Researcher: The target is Protein C10 from Lygus hesperus, possibly just one domain of it, and the binder is a nanobody.

Target sequence: MMSDPSIFTPETARAALNAILEALEQEDNAVKINEAKVGAGNDMLKVMQYVFPLIVQVEMDVIKKFGFTDTREGIIQFTQLIVSLEKEDDIVADLHSQVRGYYLPPVTISNDMGL

Starting nanobody: QVQLVETGGGLVQPGGSLKLSCAASGSSYIILIVGWYRQAPGKQRELVATMFGISFALSEDSVKGRFTISRDNAKNTVYLQMNSLKPEDTAVYYCNANLWGDILRDYWGQGTQVTVSS

Computed backbone of the complex, before any changes:
């Protein structure tokens, strides 16, 4: 099981984040996400309750291919590694911002506000 | 600050049921992740169940099919329904939350004792 942060590099982080973005764009996921967004409307509470879990489910499915467990602990560990790498790699930061943009408004994406 | 308080623990016979509650209070916030953990005497704290938002819930293998996590946003409360309880489920149960704005910071309750014994 891959959980050693000393071997998680910016290159691996970029690959994982790109894979997440590609998975989010697949038709089945895009339809579900769009339906949840329409149902939530302009209500941020509903976005967090209905859209956020769909994004997390896609993230968990993808990161297990990169050695993380598909559990709460796995997604938190993944995110902690990504956040630490953002400080060193602007591309990692940009890709992670794009993932968070699925459920966060642009003005708040630069903070530690999501997975 | 978010305050988490667990209730609903107690003594129950094997095969019985309990419903734990975790009330969240404090400033306005959006809870993104809610979890239940337990710690038996002499053991490490372990995750039991997690819920992301309102639609994505996971239960650990040891309790799958017996324990159900749920939430009531109107009351700002999270629940753990525990059925078919076994002596092995005896532990202090803690609720945990991660919030929008700092998803990596955990907020913990003080715990509630569950004892399953004849």
């Amino acid at each position: 099981m891959m959980s050693d942060p000393s071997i998680f590099t910016p290159e691996t982080a970029r690959a994982a984040l790109n894979a997440i973005l590609e998975a989010l764009e697949q038709e089945d996921n895009a339809v579900k996400i769009n339906e949840a967004k329409v149902g939530a409307g302009n209500d941020m509470l509903k976005v967090m309750q209905y859209v956020f879990p769909l994004i997390v489910q896609v993230e968990m499915d993808v990161i297990k291919k990169f050695g993380f467990t598909d559990t709460r602990e796995g997604i938190i560990q993944f995110t902690q590694l990504i956040v630490s790498l953002e400080k060193e790699d602007d591309i990692v930061a940009d890709l992670h911002s794009q993932v968070r943009g699925y459920y966060l408004p642009p003005v708040t994406i630069s903070n530690d506000m999501g997975l | 600050q978010v305050q988490l308080v667990e209730t609903g623990g107690g003594l129950v016979q094997p095969g019985g049921s309990l419903k734990l509650s975790c009330a969240a209070s404090g400033s306005s916030y959006i809870i993104l992740i809610v979890g239940w953990y337990r710690q038996a005497p002499g053991k490490q704290r372990e995750l039991v169940a997690t819920m992301f938002g309102i639609s994505f819930a996971l239960s650990e293998d040891s309790v799958k099919g017996r324990f159900t996590i749920s939430r009531d946003n109107a009351k700002n409360t999270v629940y753990l329904q525990m059925n078919s309880l076994k002596p092995e489920d005896t532990a202090v149960y803690y609720c945990n939350a991660n919030l929008w704005g700092d998803i990596l910071r955990d907020y913990w309750g003080q715990g509630t004792q569950v004892t399953v014994s004849s």

What is the site like?

Modeller: It is mostly helical, with nonpolar residues such as Met48, Phe52, Val56 and Met60 alongside polar Gln49 and charged Arg72. All structures and outcomes here are computed predictions, not measurements. Numbering runs sequentially along each chain, without an antibody scheme. Mutations are always in the nanobody, and each variant is compared with the current lead, initially the starting design.

Researcher: What happens with Leu32→Trp in CDR1 plus Gly101→Val in CDR3?

Modeller: Predicted binding is much weaker, and no reliable complex emerges. Leu32 normally rests against the target's Met48 and Phe52, while Gly101 grazes its Asp112 and Met113. Tryptophan may be too bulky, or valine may restrict the loop; the pairing hides which matters.

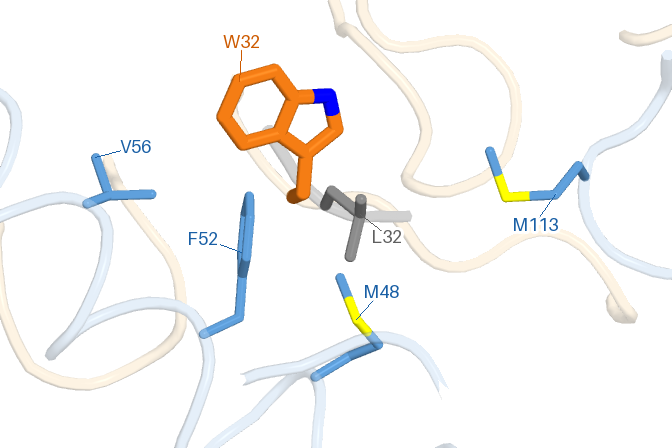
Leu32→Trp near target Met48 and Phe52, with the old side chain gray, the new one orange and target residues blue. Only one of the repeated predictions is pictured each time, with dashes for its possible hydrogen bonds; the text follows the consensus of the predictions, so the two can differ.

Researcher: And Phe52→Tyr in CDR2 with Gly101→Glu?

Modeller: Computed binding goes down, with the docking left uncertain. The nanobody's Phe52 nestles among target Phe52, Pro53, Val56, Met60, Arg72 and Ile75. A hydroxyl could be costly to bury in those largely greasy surroundings, though the new charge at 101 may also contribute.

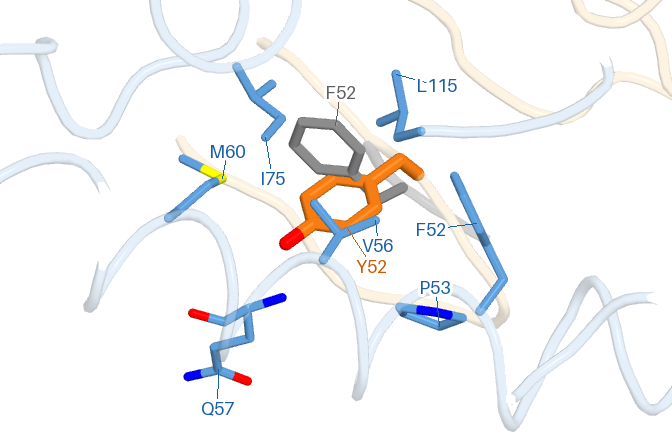
Phe52→Tyr laid onto the earlier pose, near target Phe52, Val56 and Met60.

Researcher: What about Phe52→Asn alone?

Modeller: It is predicted to be strongly deleterious, with no dependable binding arrangement. A small polar amide presumably cannot replace the ring's broad hydrophobic contact. Here the loss does belong to position 52.

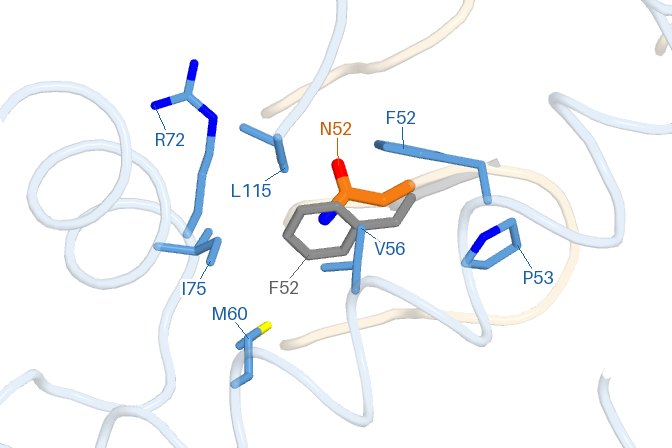
Phe52→Asn laid onto the earlier pose, near target Phe52, Val56 and Ile75.

Researcher: How does Leu32→Asn do with Ile54→Leu in CDR2?

Modeller: The pair is predicted to be about neutral, so the lead stays. Asn32 still meets target Met48 and Phe52. Leu54 keeps the contacts with target Gln49 and Tyr50, including a backbone-to-backbone hydrogen bond to Gln49, plausibly because it matches isoleucine in size. Elsewhere, CDR3 loses its contacts with target Asp112 and Met113, and its Asp106 loses a salt bridge to target Arg72.

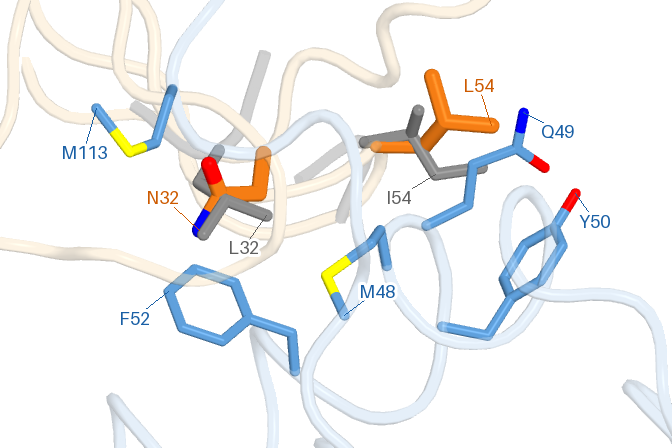
Ile54→Leu and Leu32→Asn beside target Met48, Gln49, Tyr50 and Phe52.

Researcher: What does Gly53→Arg in CDR2 do?

Modeller: Computed binding drops sharply, and the nanobody has no clear placement. Gly53 lightly brushes target Met48, Gln49, Phe52 and Pro53. There may be little room for a long charged side chain, or the loop may need glycine's backbone freedom.

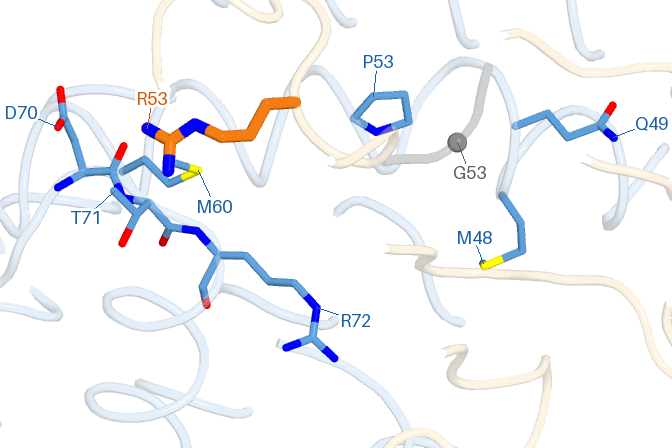
Gly53→Arg laid onto the earlier pose, with target Met48, Gln49, Pro53 and Arg72.

Researcher: Take Ile33→Val in CDR1 with Asp106→Glu in CDR3.

Modeller: Predicted binding is far weaker, without a trustworthy complex. In the lead, Ile33 touches target Phe52 and Arg72, and Asp106 pairs with that arginine. Both mutations preserve chemistry but alter length, which could spoil a close fit. Neither can be singled out.

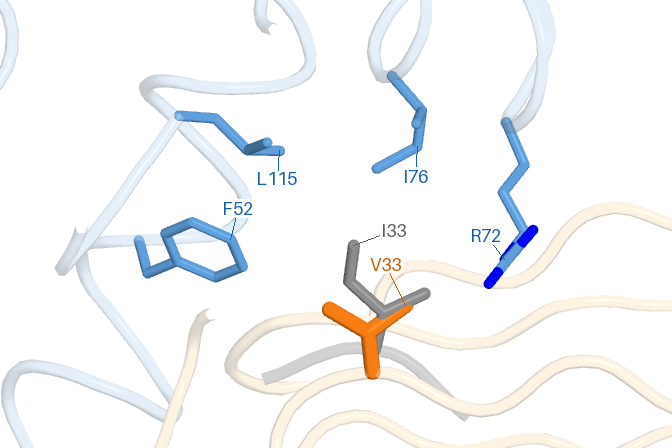
Ile33→Val laid onto the earlier pose, near target Phe52 and Arg72.

Researcher: And Ile33→Tyr by itself?

Modeller: This is predicted to be highly deleterious, and the docking becomes unreliable. The space beside target Phe52 and Arg72 probably suits a compact aliphatic side chain better than a large ring with a hydroxyl.

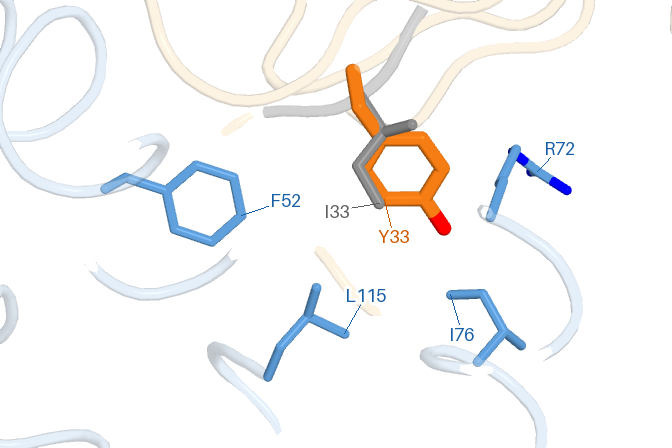
Ile33→Tyr laid onto the earlier pose, near target Phe52, Arg72 and Ile76.

Researcher: What comes of Trp100→Val in CDR3?

Modeller: Predicted binding is much stronger, and this variant becomes the current lead. Trp100 lies against target Met44, Met48, Leu104 and Met113, whereas valine only skims the last three. The nanobody's framework Leu47 gains contact with target Arg72, while Ile33 loses it. These contacts do not readily explain the gain; perhaps removing the bulky ring lets the rest of the interface settle.

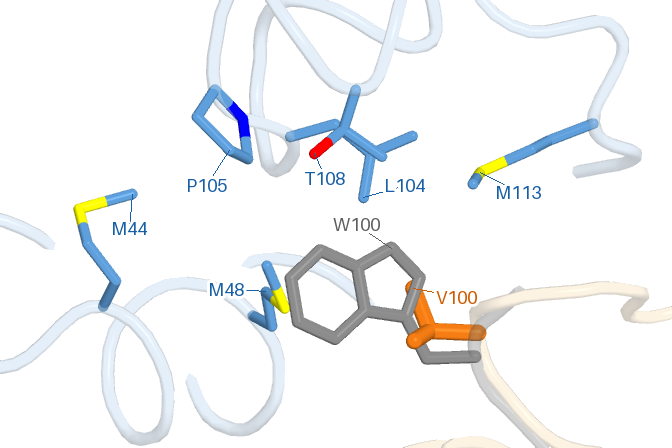
Trp100→Val near target Met44, Met48, Leu104 and Met113.

Researcher: With Val100 in place, what about Leu32→Ala and Phe52→Tyr?

Modeller: Computed binding goes down steeply, leaving no convincing fit. Alanine has less reach toward target Met48 and Phe52, and tyrosine again brings a hydroxyl toward target Val56, Met60 and Ile75. Both variants carrying Tyr52 fare poorly, which casts suspicion on it, but neither isolates it.

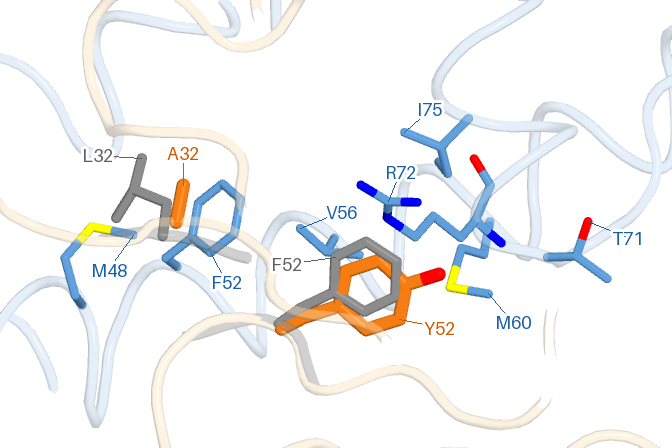
Phe52→Tyr and Leu32→Ala near target Met48, Phe52, Val56 and Met60.

Researcher: How does Leu58→Lys in CDR2 fare?

Modeller: Predicted binding is much weaker, and the arrangement is in doubt. Leu58 makes a hydrophobic contact with target Met60. Lysine likely suits that partner poorly, and its positive charge may be unwelcome near target Arg72.

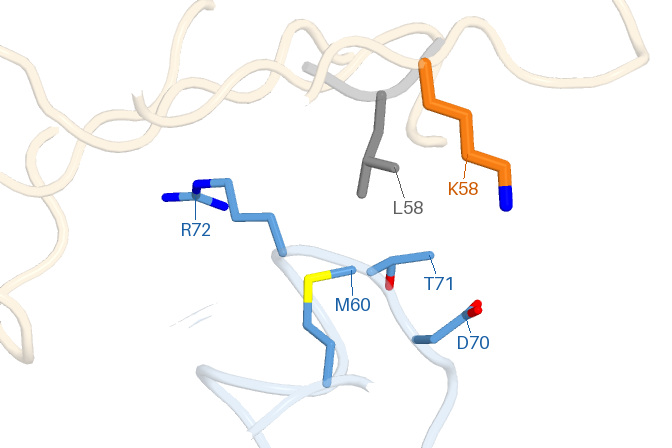
Leu58→Lys with target Met60, Asp70 and Arg72.

Researcher: And Ile54→Phe?

Modeller: The mutation is predicted to be strongly deleterious, with no settled complex. Ile54 fits against target Gln49 and Tyr50. Since leucine is tolerated here in an earlier pair, the rigid, larger ring may be the trouble, perhaps disturbing the backbone hydrogen bond to Gln49.

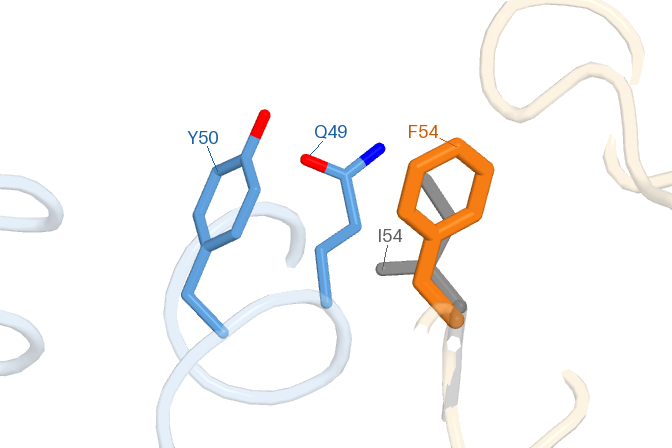
Ile54→Phe beside target Gln49 and Tyr50.

Researcher: What about Leu58→Gly with Ile103→Val in CDR3?

Modeller: Computed binding falls a long way, and the placement is unclear. Glycine removes the side chain that meets target Met60, while valine trims one touching target Gly114 and Leu115. The result agrees with a need for hydrophobic bulk at 58, but either mutation could be responsible.

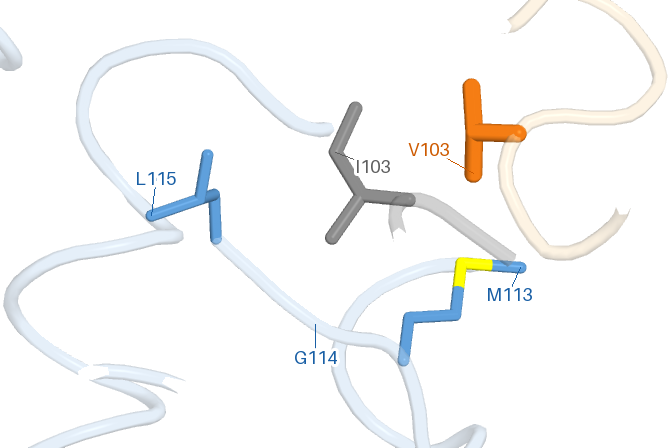
Ile103→Val laid onto the earlier pose, near target Met113, Gly114 and Leu115.

Researcher: Consider Ile30→Gln in CDR1 with Phe56→Leu in CDR2.

Modeller: Predicted binding is stronger, making this the current lead, with Val100 retained. Ile30 touches target Leu45 and Met48, but Gln30 merely brushes Gln49. Leu56 keeps phenylalanine's contacts with target Pro53, Val56 and Gln57, giving up Met60. Meanwhile the nanobody's Tyr29 comes against target Leu45 and forms a backbone hydrogen bond to Gln49, and framework Arg71 replaces Asn73 as another partner for that glutamine. A rearranged CDR1 may account for the gain, though neither mutation can take sole credit.

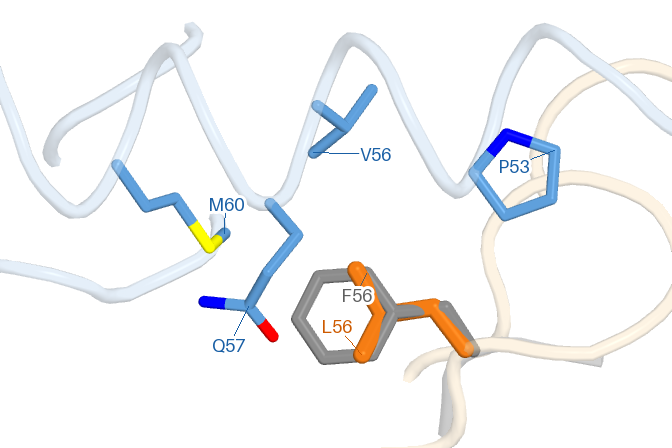
Phe56→Leu beside target Pro53, Val56, Gln57 and Met60.

Researcher: What does Ile54→Phe do on this background?

Modeller: Computed binding again goes far down, with no credible docking. Ile54 still has the same contacts with target Gln49 and Tyr50 in the lead, and the smaller residue at nearby 56 apparently does not make the ring acceptable.

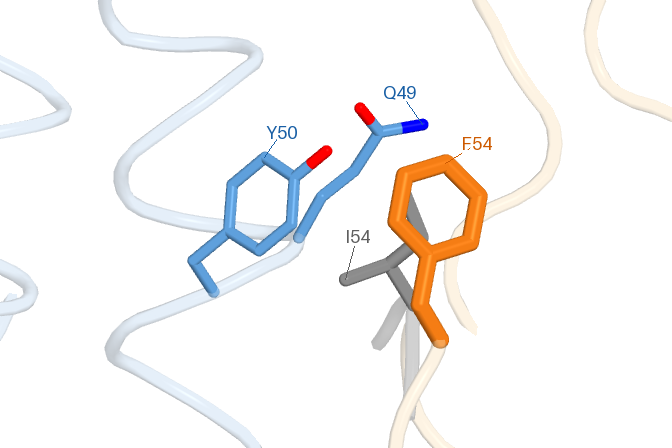
Ile54→Phe near target Gln49 and Tyr50.

Researcher: And Ile33→Asn with Phe52→Leu?

Modeller: Together they are predicted to be very deleterious, and the complex is poorly defined. Both original residues touch the target's Phe52. Asparagine adds polarity there, while leucine stays hydrophobic but may not fill the space out to target Val56, Met60 and Ile75. Their separate effects are unknown.

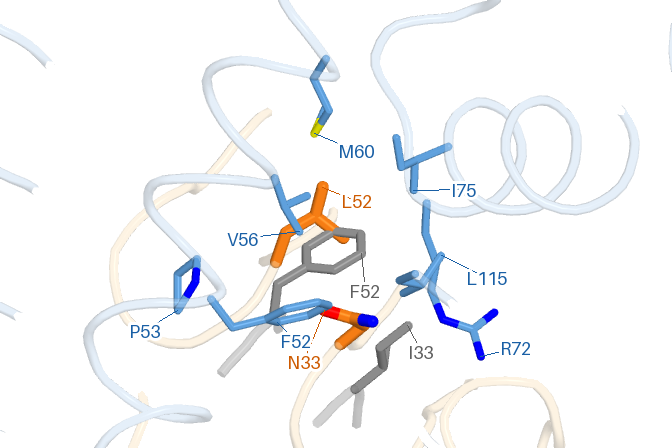
Phe52→Leu and Ile33→Asn near target Phe52, Val56, Met60 and Ile75.

Researcher: What about Ile54→Phe with Ile103→Leu?

Modeller: Predicted binding is far weaker, with no assured position for the nanobody. Ile103 has no consistent target contact in this lead. Phe54 beside target Gln49 and Tyr50 is the likely cause, since it gives a large predicted loss by itself.

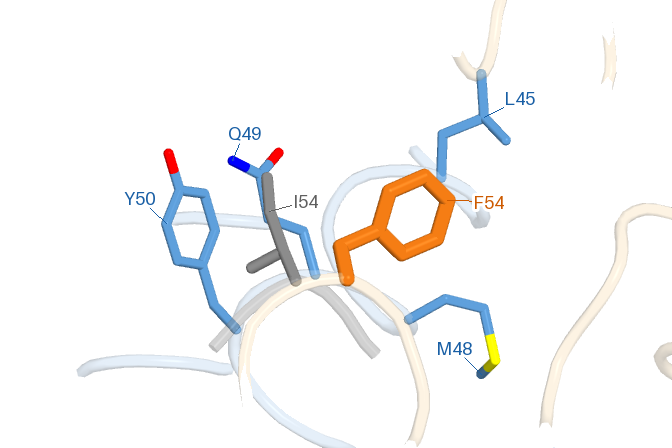
Ile54→Phe with target Leu45, Met48, Gln49 and Tyr50.

Researcher: Which design is best overall?

Modeller: The one carrying Ile30→Gln, Phe56→Leu and Trp100→Val. Its interface is modelled with confidence, and its predicted binding is much stronger than the starting design's.

Final nanobody: QVQLVETGGGLVQPGGSLKLSCAASGSSYQILIVGWYRQAPGKQRELVATMFGISLALSEDSVKGRFTISRDNAKNTVYLQMNSLKPEDTAVYYCNANLVGDILRDYWGQGTQVTVSS

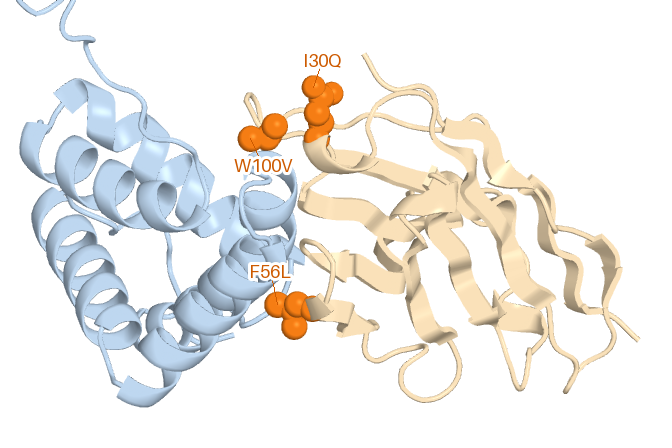
The final complex, with the target pale blue, the nanobody pale orange and side chains that differ from the start as orange spheres.

Researcher: So what does this target want from a binder?

Modeller: The predictions favor a closely fitted hydrophobic core: the nanobody's Phe52 among target Phe52, Val56, Met60 and Ile75, flanked by Ile33 and Leu58, with glycine at 53 and isoleucine, or possibly leucine, at 54. They also favor valine over tryptophan at 100, and Gln30 together with Leu56.

Two polar target residues anchor the model. Gln49 forms hydrogen bonds with the nanobody's Ser28, Tyr29, Ile31, Ile54 and Arg71, mostly through backbone atoms. Arg72 hydrogen-bonds to its Tyr37 and Asn98 and pairs with Asp106, although one variant loses that salt bridge with little predicted change.

The clearest things to avoid in the nanobody are tyrosine at 33, asparagine at 52, arginine at 53, phenylalanine at 54 and lysine at 58. Fit appears to matter more here than side-chain size or added contact.